Redesigning an antibody against a PqqD family protein

The antibody covers a mixed surface on its target, a bacterial PqqD family protein. At the centre is a β-strand that pairs backbone to backbone with the longest heavy-chain loop, CDR-H3. On one side lies a greasy groove between strand and helices, on the other a second strand patch, and acidic residues are scattered around the rim. PqqD proteins are best known for helping to make the bacterial cofactor PQQ. The structures and the verdicts here are all computed, never measured, so whether any of these designs really binds is unknown.

Target sequence: MNASTGQLDIKFEKNPSVVTRKVAGETILVPITKSIGNEPCLYTLDDTATFLWERLDGQRTGRDLVNELALSYEVGQEQAVTDVQAFLEQLKSVELVRSL

Starting antibody, heavy chain then light chain: VH: QVQLVQSGAEVKKPGSSVKVSCKASGGSLDKSSIGWVRQAPGQGLEWVGSVITVIDYPNYARKFQGRVTITADKSSNIAYMELTSLRFEDTAVYYCARKRPRRITVTGPDYHYGLDVWGQGTTVTVSS VL: QSALTQPPSASGSPGQSVTISCTGTYNDIGRYNAVSWYQQHAGKVPKLMIFEVSKRPSGVPDRFSGSKSGNTASLTVSGLQAEDEADYYCSSFAPGINSYVFGGGTKLTVL

In silico complex, binder last:
Amino acid sequence: MNASTGQLDIKFEKNPSVVTRKVAGETILVPITKSIGNEPCLYTLDDTATFLWERLDGQRTGRDLVNELALSYEVGQEQAVTDVQAFLEQLKSVELVRSL
Amino acid sequence: QVQLVQSGAEVKKPGSSVKVSCKASGGSLDKSSIGWVRQAPGQGLEWVGSVITVIDYPNYARKFQGRVTITADKSSNIAYMELTSLRFEDTAVYYCARKRPRRITVTGPDYHYGLDVWGQGTTVTVSS
Amino acid sequence: QSALTQPPSASGSPGQSVTISCTGTYNDIGRYNAVSWYQQHAGKVPKLMIFEVSKRPSGVPDRFSGSKSGNTASLTVSGLQAEDEADYYCSSFAPGINSYVFGGGTKLTVL
Repeated sequence: MNASTGQLDIKFEKNPSVVTRKVAGETILVPITKSIGNEPCLYTLDDTATFLWERLDGQRTGRDLVNELALSYEVGQEQAVTDVQAFLEQLKSVELVRSL
Repeated sequence: QVQLVQSGAEVKKPGSSVKVSCKASGGSLDKSSIGWVRQAPGQGLEWVGSVITVIDYPNYARKFQGRVTITADKSSNIAYMELTSLRFEDTAVYYCARKRPRRITVTGPDYHYGLDVWGQGTTVTVSS
Repeated sequence: QSALTQPPSASGSPGQSVTISCTGTYNDIGRYNAVSWYQQHAGKVPKLMIFEVSKRPSGVPDRFSGSKSGNTASLTVSGLQAEDEADYYCSSFAPGINSYVFGGGTKLTVL
């Protein structure tokens, strides 16, 4: 188990300024607030990203997300850690989520 | 594959308004932004503004704020740009263009920046 | 003020390489990777050649390449061909004005 991953112990929530829509079965995110590094653009999420997005509730930690991804998609624990960390870093970098 | 077809050329008097349409075919605009770019005769490209179609949310370049309205009707798959209080300097070809969304995946993102599909352009001539 | 600066013209012979510069500010070009390049043949609509500084859309030949150093982005056209003769525009998102900006354009002539 990789013990050096700080995101696994942090809780994350959706940025409240992000509008979420479902269009033809895809999840679409629209950040309304302007901030440094964010241009006004649309984001789409694939199925796995949608699964994690729906669980960003301010109560789950990165570790909770890892465990739920691994269980639901039958991926190994190590791969799930890698995937969730990359996902959370990507969302943070464009301010779609915030850490608590 | 999406194609953008714009309304026809217009000749307008100073002080009037023009409304240009941009209809998508071969795909939906629901997951896209539509940007508007103009090009005066012999000059370069100039950003006018855009609309995020799924929520009809516009952004306007500062130069055009107060004179431009950009909208989208997602049910008809059409975006519109209306420019009011026309001046001789507004004579240009007006293009609509699609900006694809950024895709976020758990295993890595595909990047889709830039204006990848362009309409044929609508010539607007402001003349007395 | 926040306009992107391109040389008005560039030229090269068939088979040579030509580089077109696009200079802005730290906030327009240097800080973020949002530079795109468009090719426009006379009387035609613009075509996206490069996005995210250096990425090519499907169907764009690999002899078109992009890069950035500091506040200057560059488009390089290698193995120059007659059909590369066109106007080339850079663009970027300028967060300070919450808008896209374009360069003034560069007329590339193939000799």

Residues are numbered sequentially along each chain, not by an antibody scheme. In the starting model, CDR-H3 did most of the work. Heavy-chain R102 and I104 paired with the target strand around L42, T44 and D46, and I104 also filled the groove lined by target Y43, L45, F87, Q90 and L91. Heavy-chain V106 reached target T48, A49, L52, D83 and F87. CDR-H1 placed heavy-chain K31 against target E26, opposite in charge, while CDR-H2 covered target R21, V30 and I32. The light chain touched the loop from G37 to P40.

Trial 1. Heavy-chain I55→T in CDR-H2 was the only change, and it was predicted to bind worse than the starting design, which remained the running best. I55 had rested on target R21 and V30. The variant's model was too uncertain to show what T55 did instead. Threonine is smaller and more polar, so a likely reason is weaker hydrophobic contact with V30.

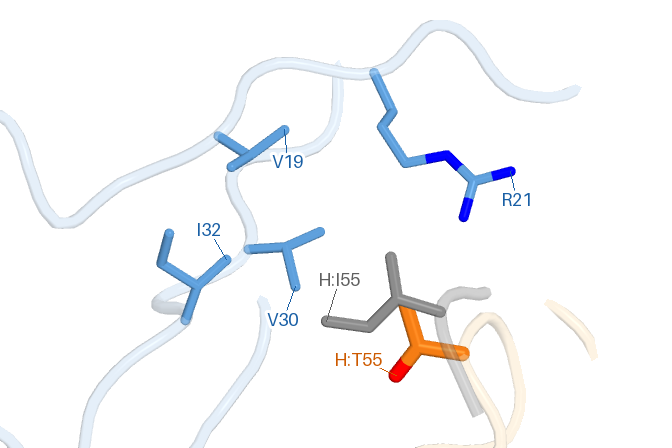
Heavy-chain I55→T beside target V19, R21, V30 and I32, with the old side chain gray, the new one orange and the target blue. Only one of the repeated predictions is pictured each time, with dashes for its possible hydrogen bonds; the text counts only contacts that most of the models share.

Trial 2. The change was heavy-chain V54→S, next door in CDR-H2, and again the modelled interface deteriorated, leaving the running best as it was. V54 had lain against target R21. No trustworthy contact could be read for S54. Serine offers less nonpolar surface to the aliphatic part of that arginine, which may account for the loss.

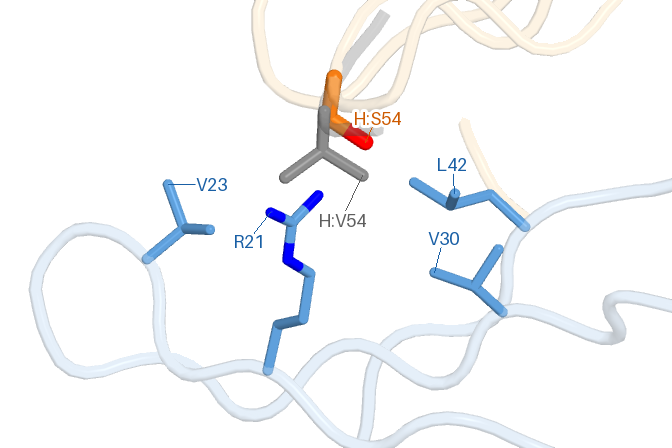
Heavy-chain V54→S near target R21, V23, V30 and L42.

Trial 3. Three heavy-chain changes were made together, K31→V in CDR-H1 and P101→H/I104→L in CDR-H3. The combination was expected to hurt and was not kept. K31 had formed a salt bridge with target E26, P101 had touched L42, Y43 and T44, and I104 had occupied the groove. The new contacts could not be modelled reliably. Valine cannot pair with the charge of E26, which may have contributed, but the trial cannot separate the three.

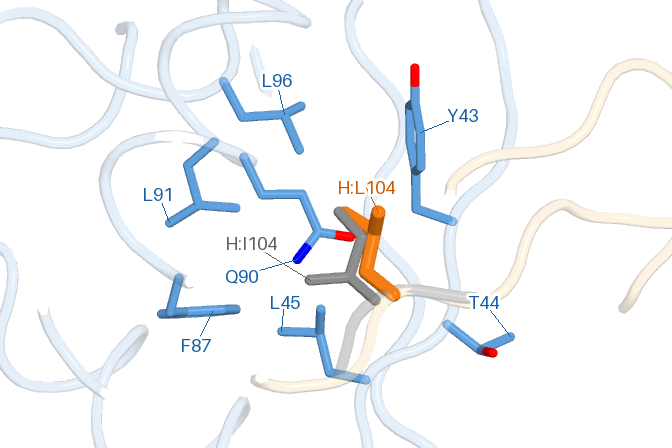
Heavy-chain I104→L among target Y43, T44, L45, F87, Q90, L91 and L96.

Trial 4. Heavy-chain R102→N/T107→N, both in CDR-H3, was predicted to bind better than the starting design and became the running best. N102 kept the backbone pairing with target L42 and T44 and still met Y43, though it left C41. T107 had only grazed target D83, and N107 found no steady partner. Heavy-chain Y111 gained Y43, while P101 let go of it and V106 lost A49 and F87. These contacts do not explain the improvement, and the two changes were not tested apart.

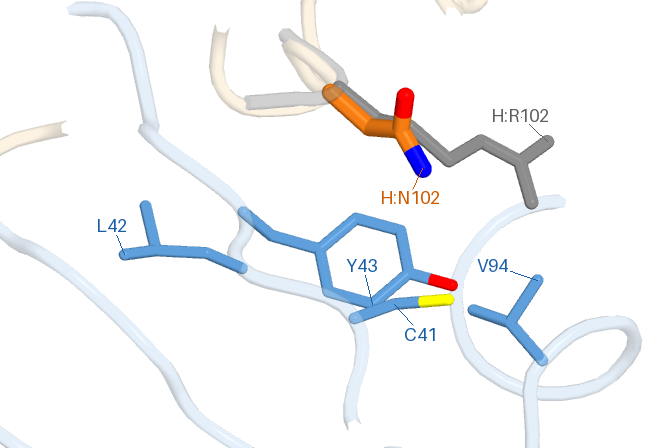
Heavy-chain R102→N near target C41, L42, Y43 and V94.

Trial 5. Heavy-chain Y57→K in CDR-H2, heavy-chain G108→H in CDR-H3 and light-chain Y100→W in CDR-L3 went in together, and the modelled interface deteriorated badly, so none was carried forward. Y57 had lain on target I32 and P40. K57 kept I32, adding a side-chain hydrogen bond to its backbone, but lost P40. H108 made a backbone hydrogen bond to Q90, and W100 settled on E39. Elsewhere, heavy-chain N59 lost P40, P109 lost Q90 and Y111 lost Y43. Trading an aromatic ring for a charged chain beside nonpolar residues may be part of the cost, though the blame cannot be divided.

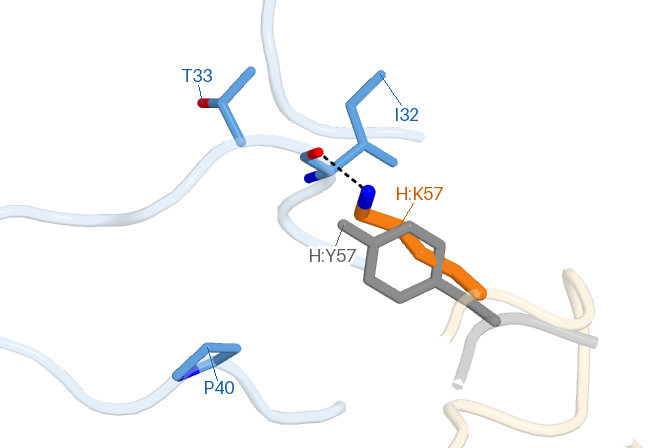
Heavy-chain Y57→K beside target I32, T33 and P40.

Trial 6. The changes were heavy-chain K31→W in CDR-H1 and V106→N in CDR-H3, a pair predicted to bind worse than the running best, which stood. W31 still covered target V23, E26 and I28 and added A24, but the salt bridge with E26 was gone. N106 kept T48, lost D83 and gained a backbone hydrogen bond to D46. Heavy-chain T105 and Y111 also lost their contacts with D46 and Y43. The missing charge pair is a plausible reason, not an isolated one.

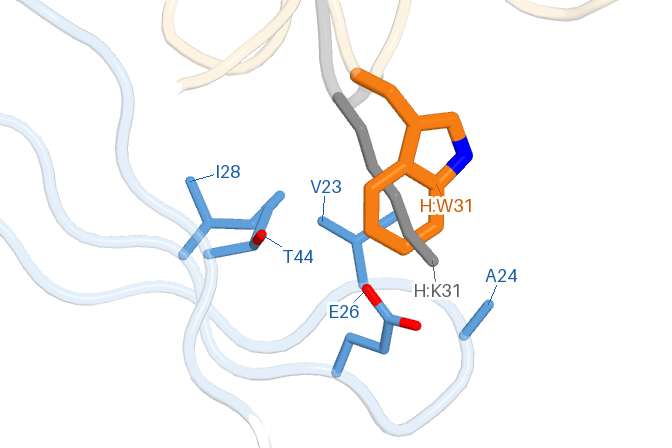
Heavy-chain K31→W near target V23, A24, E26, I28 and T44.

Trial 7. A single change, heavy-chain P109→I in CDR-H3, improved the modelled interface by a large margin and was taken into the running best. P109 had touched target Q90, whereas I109 reached Y43 and V94. The swap cost heavy-chain T105 its backbone hydrogen bond to Q90 and Y111 its contact with Y43. Isoleucine's larger nonpolar side chain probably suits this greasy spot better, enough to outweigh those losses.

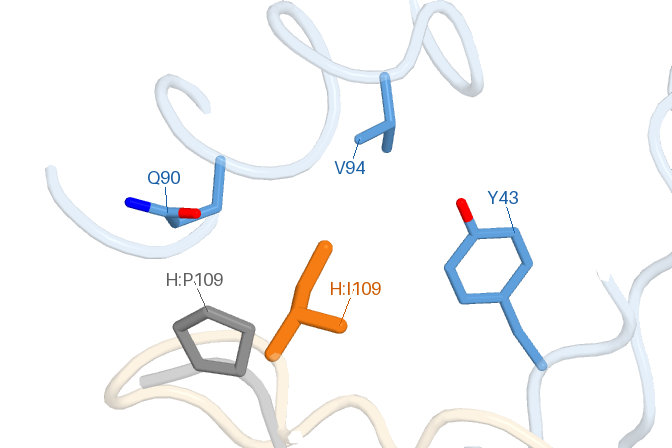
Heavy-chain P109→I with target Y43, Q90 and V94.

Trial 8. Heavy-chain Y57→K in CDR-H2 was combined with T105→H in CDR-H3, and the pair was expected to hurt; the running best held. K57 kept target I32 but again lost P40. H105 replaced T105's contact with D46 by a side-chain hydrogen bond to the same residue. Heavy-chain I52 and N59 both left P40, and light-chain Y100 left E39, although light-chain F93 picked up P40. Losing the tyrosine ring may matter here, but this trial alone cannot assign the loss.

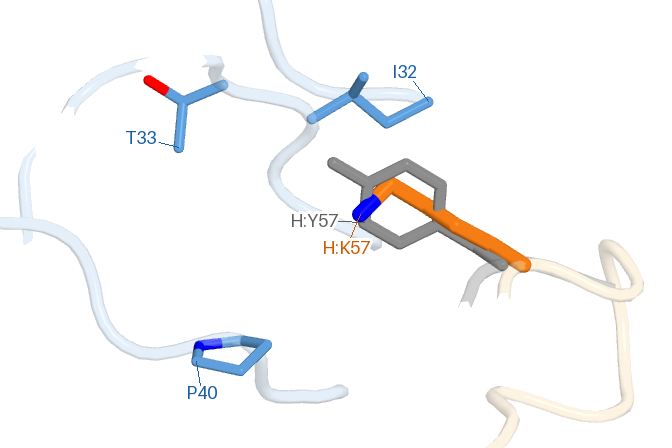
Heavy-chain Y57→K, as modelled alongside T105→H, near target I32, T33 and P40.

Trial 9. Light-chain Y32→R in CDR-L1 left the prediction essentially level, and the running best was not replaced. In that design Y32 had no steady contact with the target, and R32 managed only a glancing one with G37. Light-chain Y100 gained a hydrogen bond to E39. With so little contact made or lost at position 32 itself, a flat result is unsurprising.

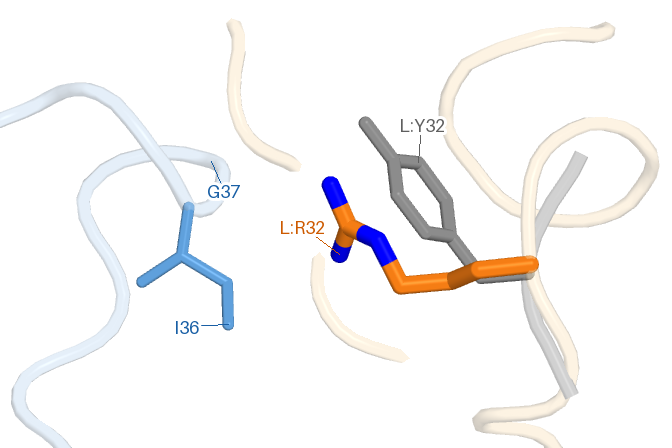
Light-chain Y32→R near target I36 and G37.

Trial 10. Heavy-chain Y57→K was now made alone, and it was predicted to bind worse; tyrosine stayed in the running best. K57 held on to target I32 and lost P40. On the light chain, F93 exchanged N38 for P40 and Y100 lost E39. With no other change present, the penalty belongs to this substitution, probably because lysine lacks the aromatic surface that tyrosine laid over I32 and P40.

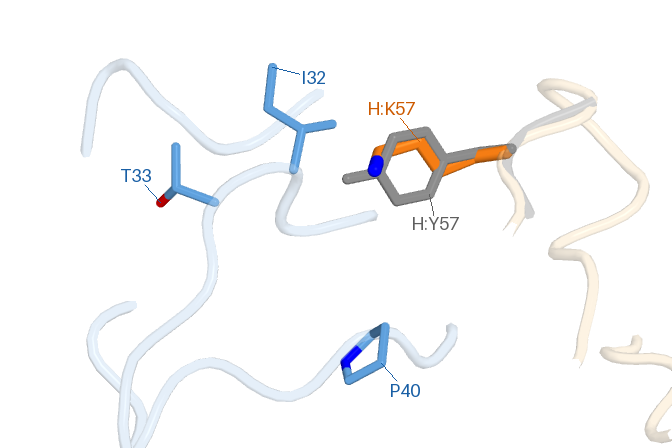
Heavy-chain Y57→K, made alone, beside target I32, T33 and P40.

Trial 11. Three heavy-chain changes, S33→R in CDR-H1 and N107→A/I109→L in CDR-H3, were predicted together to bind far worse, and all were dropped. R33 formed a salt bridge with target E39 and a side-chain hydrogen bond to the backbone of P40. A107 exchanged a faint contact with D83 for one with Q90. L109 kept Y43 but traded V94 for Q90, to which it also made a backbone hydrogen bond. Heavy-chain N59 lost P40, and light-chain F93 and Y100 lost N38 and E39. The contacts do not account for so large a drop, and no single change can be blamed.

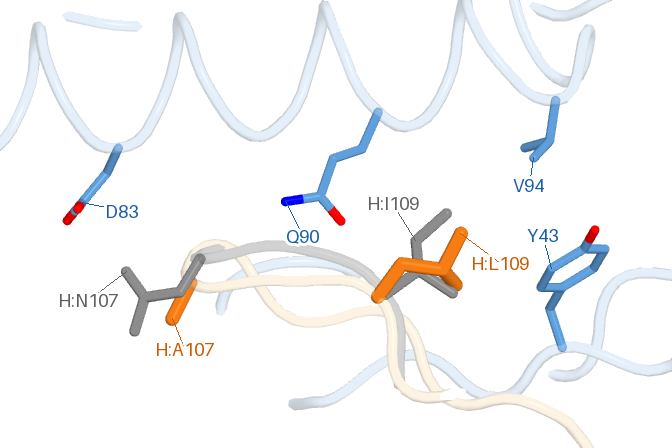
Heavy-chain I109→L and N107→A near target Y43, D83, Q90 and V94.

Trial 12. Heavy-chain V106→S in CDR-H3 was joined by light-chain Y32→R in CDR-L1 and F93→Y in CDR-L3, and the modelled interface improved, making this the running best. S106 lost target D83 but added a hydrogen bond to T48. The R32 side chain now bonded to the backbone of G37, and Y93's to that of N38, with Y93 also covering E39 and P40. Heavy-chain K99 regained a salt bridge with E39, while I109 lost V94. The added polar groups probably helped by forming hydrogen bonds, but their shares are unknown; Y32→R alone had made no difference.

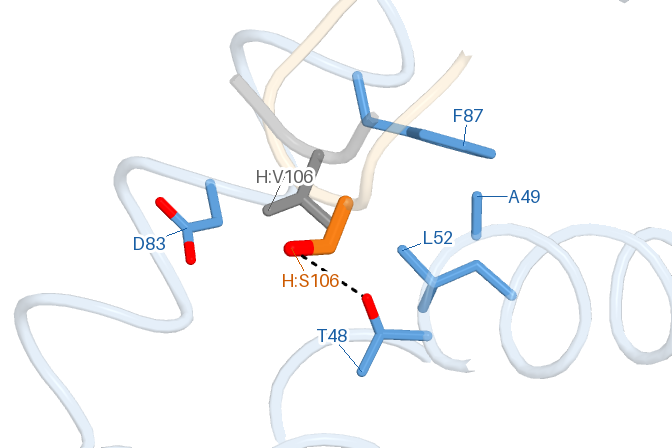
Heavy-chain V106→S near target T48, A49, L52, D83 and F87.

Trial 13. Heavy-chain I104→V in CDR-H3 scarcely moved the prediction, and isoleucine was retained in the running best. V104 kept the whole set of groove contacts, target Y43, L45, A49, F87 and L91, and the backbone pairing with T44 and D46. Neighbouring heavy-chain R103 lost its salt bridge with E26 and its contacts with T44. Valine is only slightly smaller and just as nonpolar, which fits the level result.

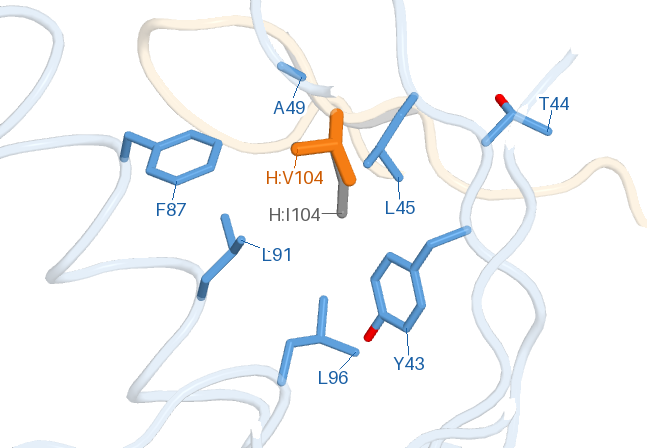
Heavy-chain I104→V among target Y43, T44, L45, A49, F87, L91 and L96.

Trial 14. Heavy-chain T105→H in CDR-H3, this time alone, was predicted to bind about as well as the running best and did not displace it. T105 had touched target D46; H105 still did, and added a side-chain hydrogen bond to it. Light-chain Y100 also gained E39. Both residues can sit beside the aspartate, so it is reasonable that neither had a clear edge.

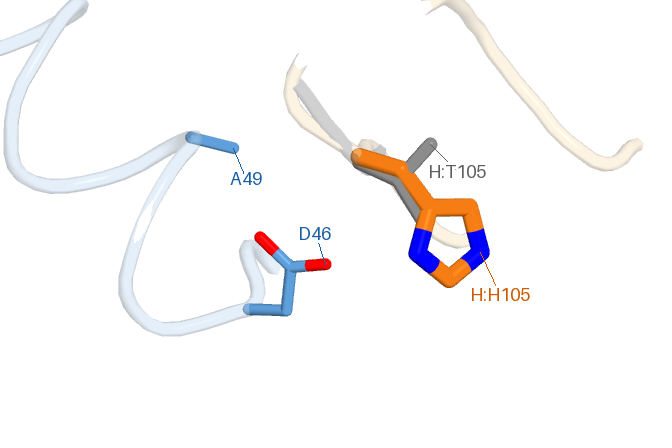
Heavy-chain T105→H near target D46 and A49.

Trial 15. Light-chain S99→P in CDR-L3 brought no real change in the prediction, so the running best kept its serine. S99 had no steady target contact, and P99 only brushed G37 and N38. Around it, heavy-chain W47 and S50 gained contacts with E39, while heavy-chain Y113 lost E39 and light-chain R32 lost its bond to G37. These gains and losses may roughly cancel.

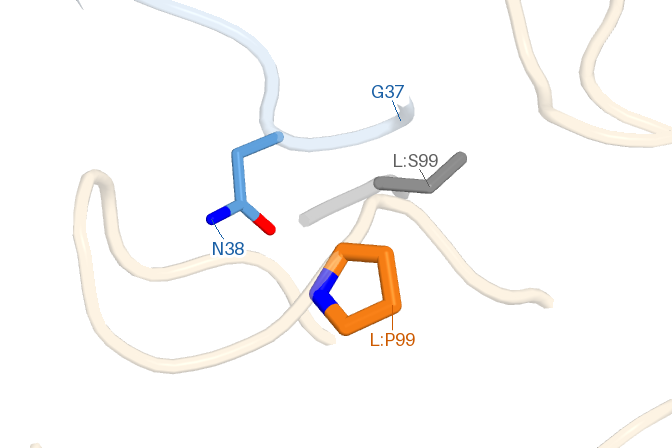
Light-chain S99→P near target G37 and N38.

Trial 16. Heavy-chain D30→I in CDR-H1 and I55→V in CDR-H2 were combined with light-chain S99→P in CDR-L3, and the prediction stayed level, so the running best was unchanged. I30 still touched target V23, V55 still touched R21 and V30, and P99 met G37. Heavy-chain S50 gained a hydrogen bond to E39, but light-chain R32 and Y93 lost theirs to G37 and N38. Contacts at the two heavy-chain positions were preserved, which fits the flat outcome.

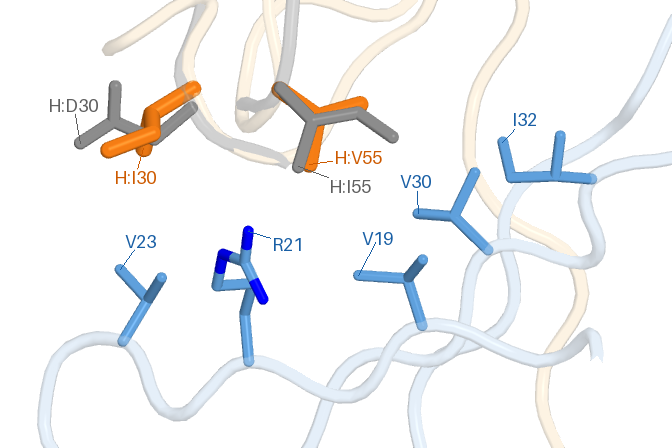
Heavy-chain I55→V and D30→I near target V19, R21, V23, V30 and I32.

The best design overall was the one from trial 12, predicted to bind far better than the starting antibody. It carries heavy-chain R102→N/V106→S/T107→N/P109→I and light-chain Y32→R/F93→Y.

Final antibody, heavy chain then light chain: VH: QVQLVQSGAEVKKPGSSVKVSCKASGGSLDKSSIGWVRQAPGQGLEWVGSVITVIDYPNYARKFQGRVTITADKSSNIAYMELTSLRFEDTAVYYCARKRPNRITSNGIDYHYGLDVWGQGTTVTVSS VL: QSALTQPPSASGSPGQSVTISCTGTYNDIGRRNAVSWYQQHAGKVPKLMIFEVSKRPSGVPDRFSGSKSGNTASLTVSGLQAEDEADYYCSSYAPGINSYVFGGGTKLTVL

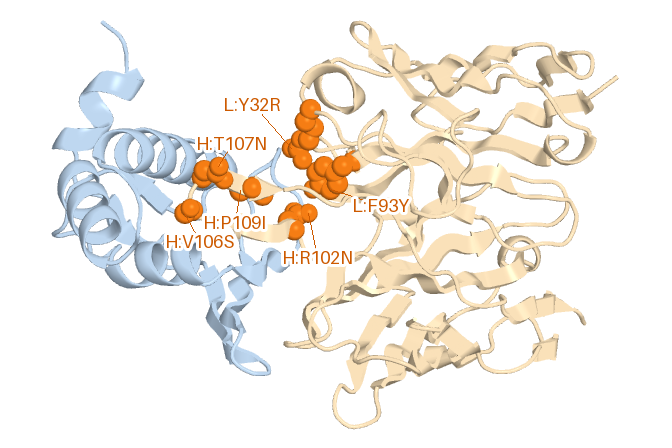
The whole final complex, target pale blue and binder pale orange, with side chains that differ from the start as orange spheres.

What this target wants, as far as the predictions go, is a CDR-H3 that pairs with the strand from L42 to D46 and fills the neighbouring groove with nonpolar side chains. At heavy-chain 104 they favor isoleucine or valine; leucine appeared only in a losing combination. At 109, isoleucine was clearly favored over proline, while leucine remains doubtful because it was tried only with other changes. Serine at 106, facing target T48, and asparagine at 102 both belong to improved combinations, so their separate worth is unproven.

In CDR-H2, the predictions favor a nonpolar side chain at 54 and 55, against target R21 and V30, and disfavor serine and threonine there. Position 57 wants tyrosine over target I32, and lysine is best avoided. In CDR-H1, K31 is worth keeping opposite E26, since both combinations that removed its charge fared worse, though neither isolated it. Around target G37 to P40, light-chain R32 and Y93 can supply hydrogen bonds, with their benefit seen only in combination. The wider caution is that a new salt bridge or hydrogen bond is no guarantee of a better prediction: several losing variants gained one.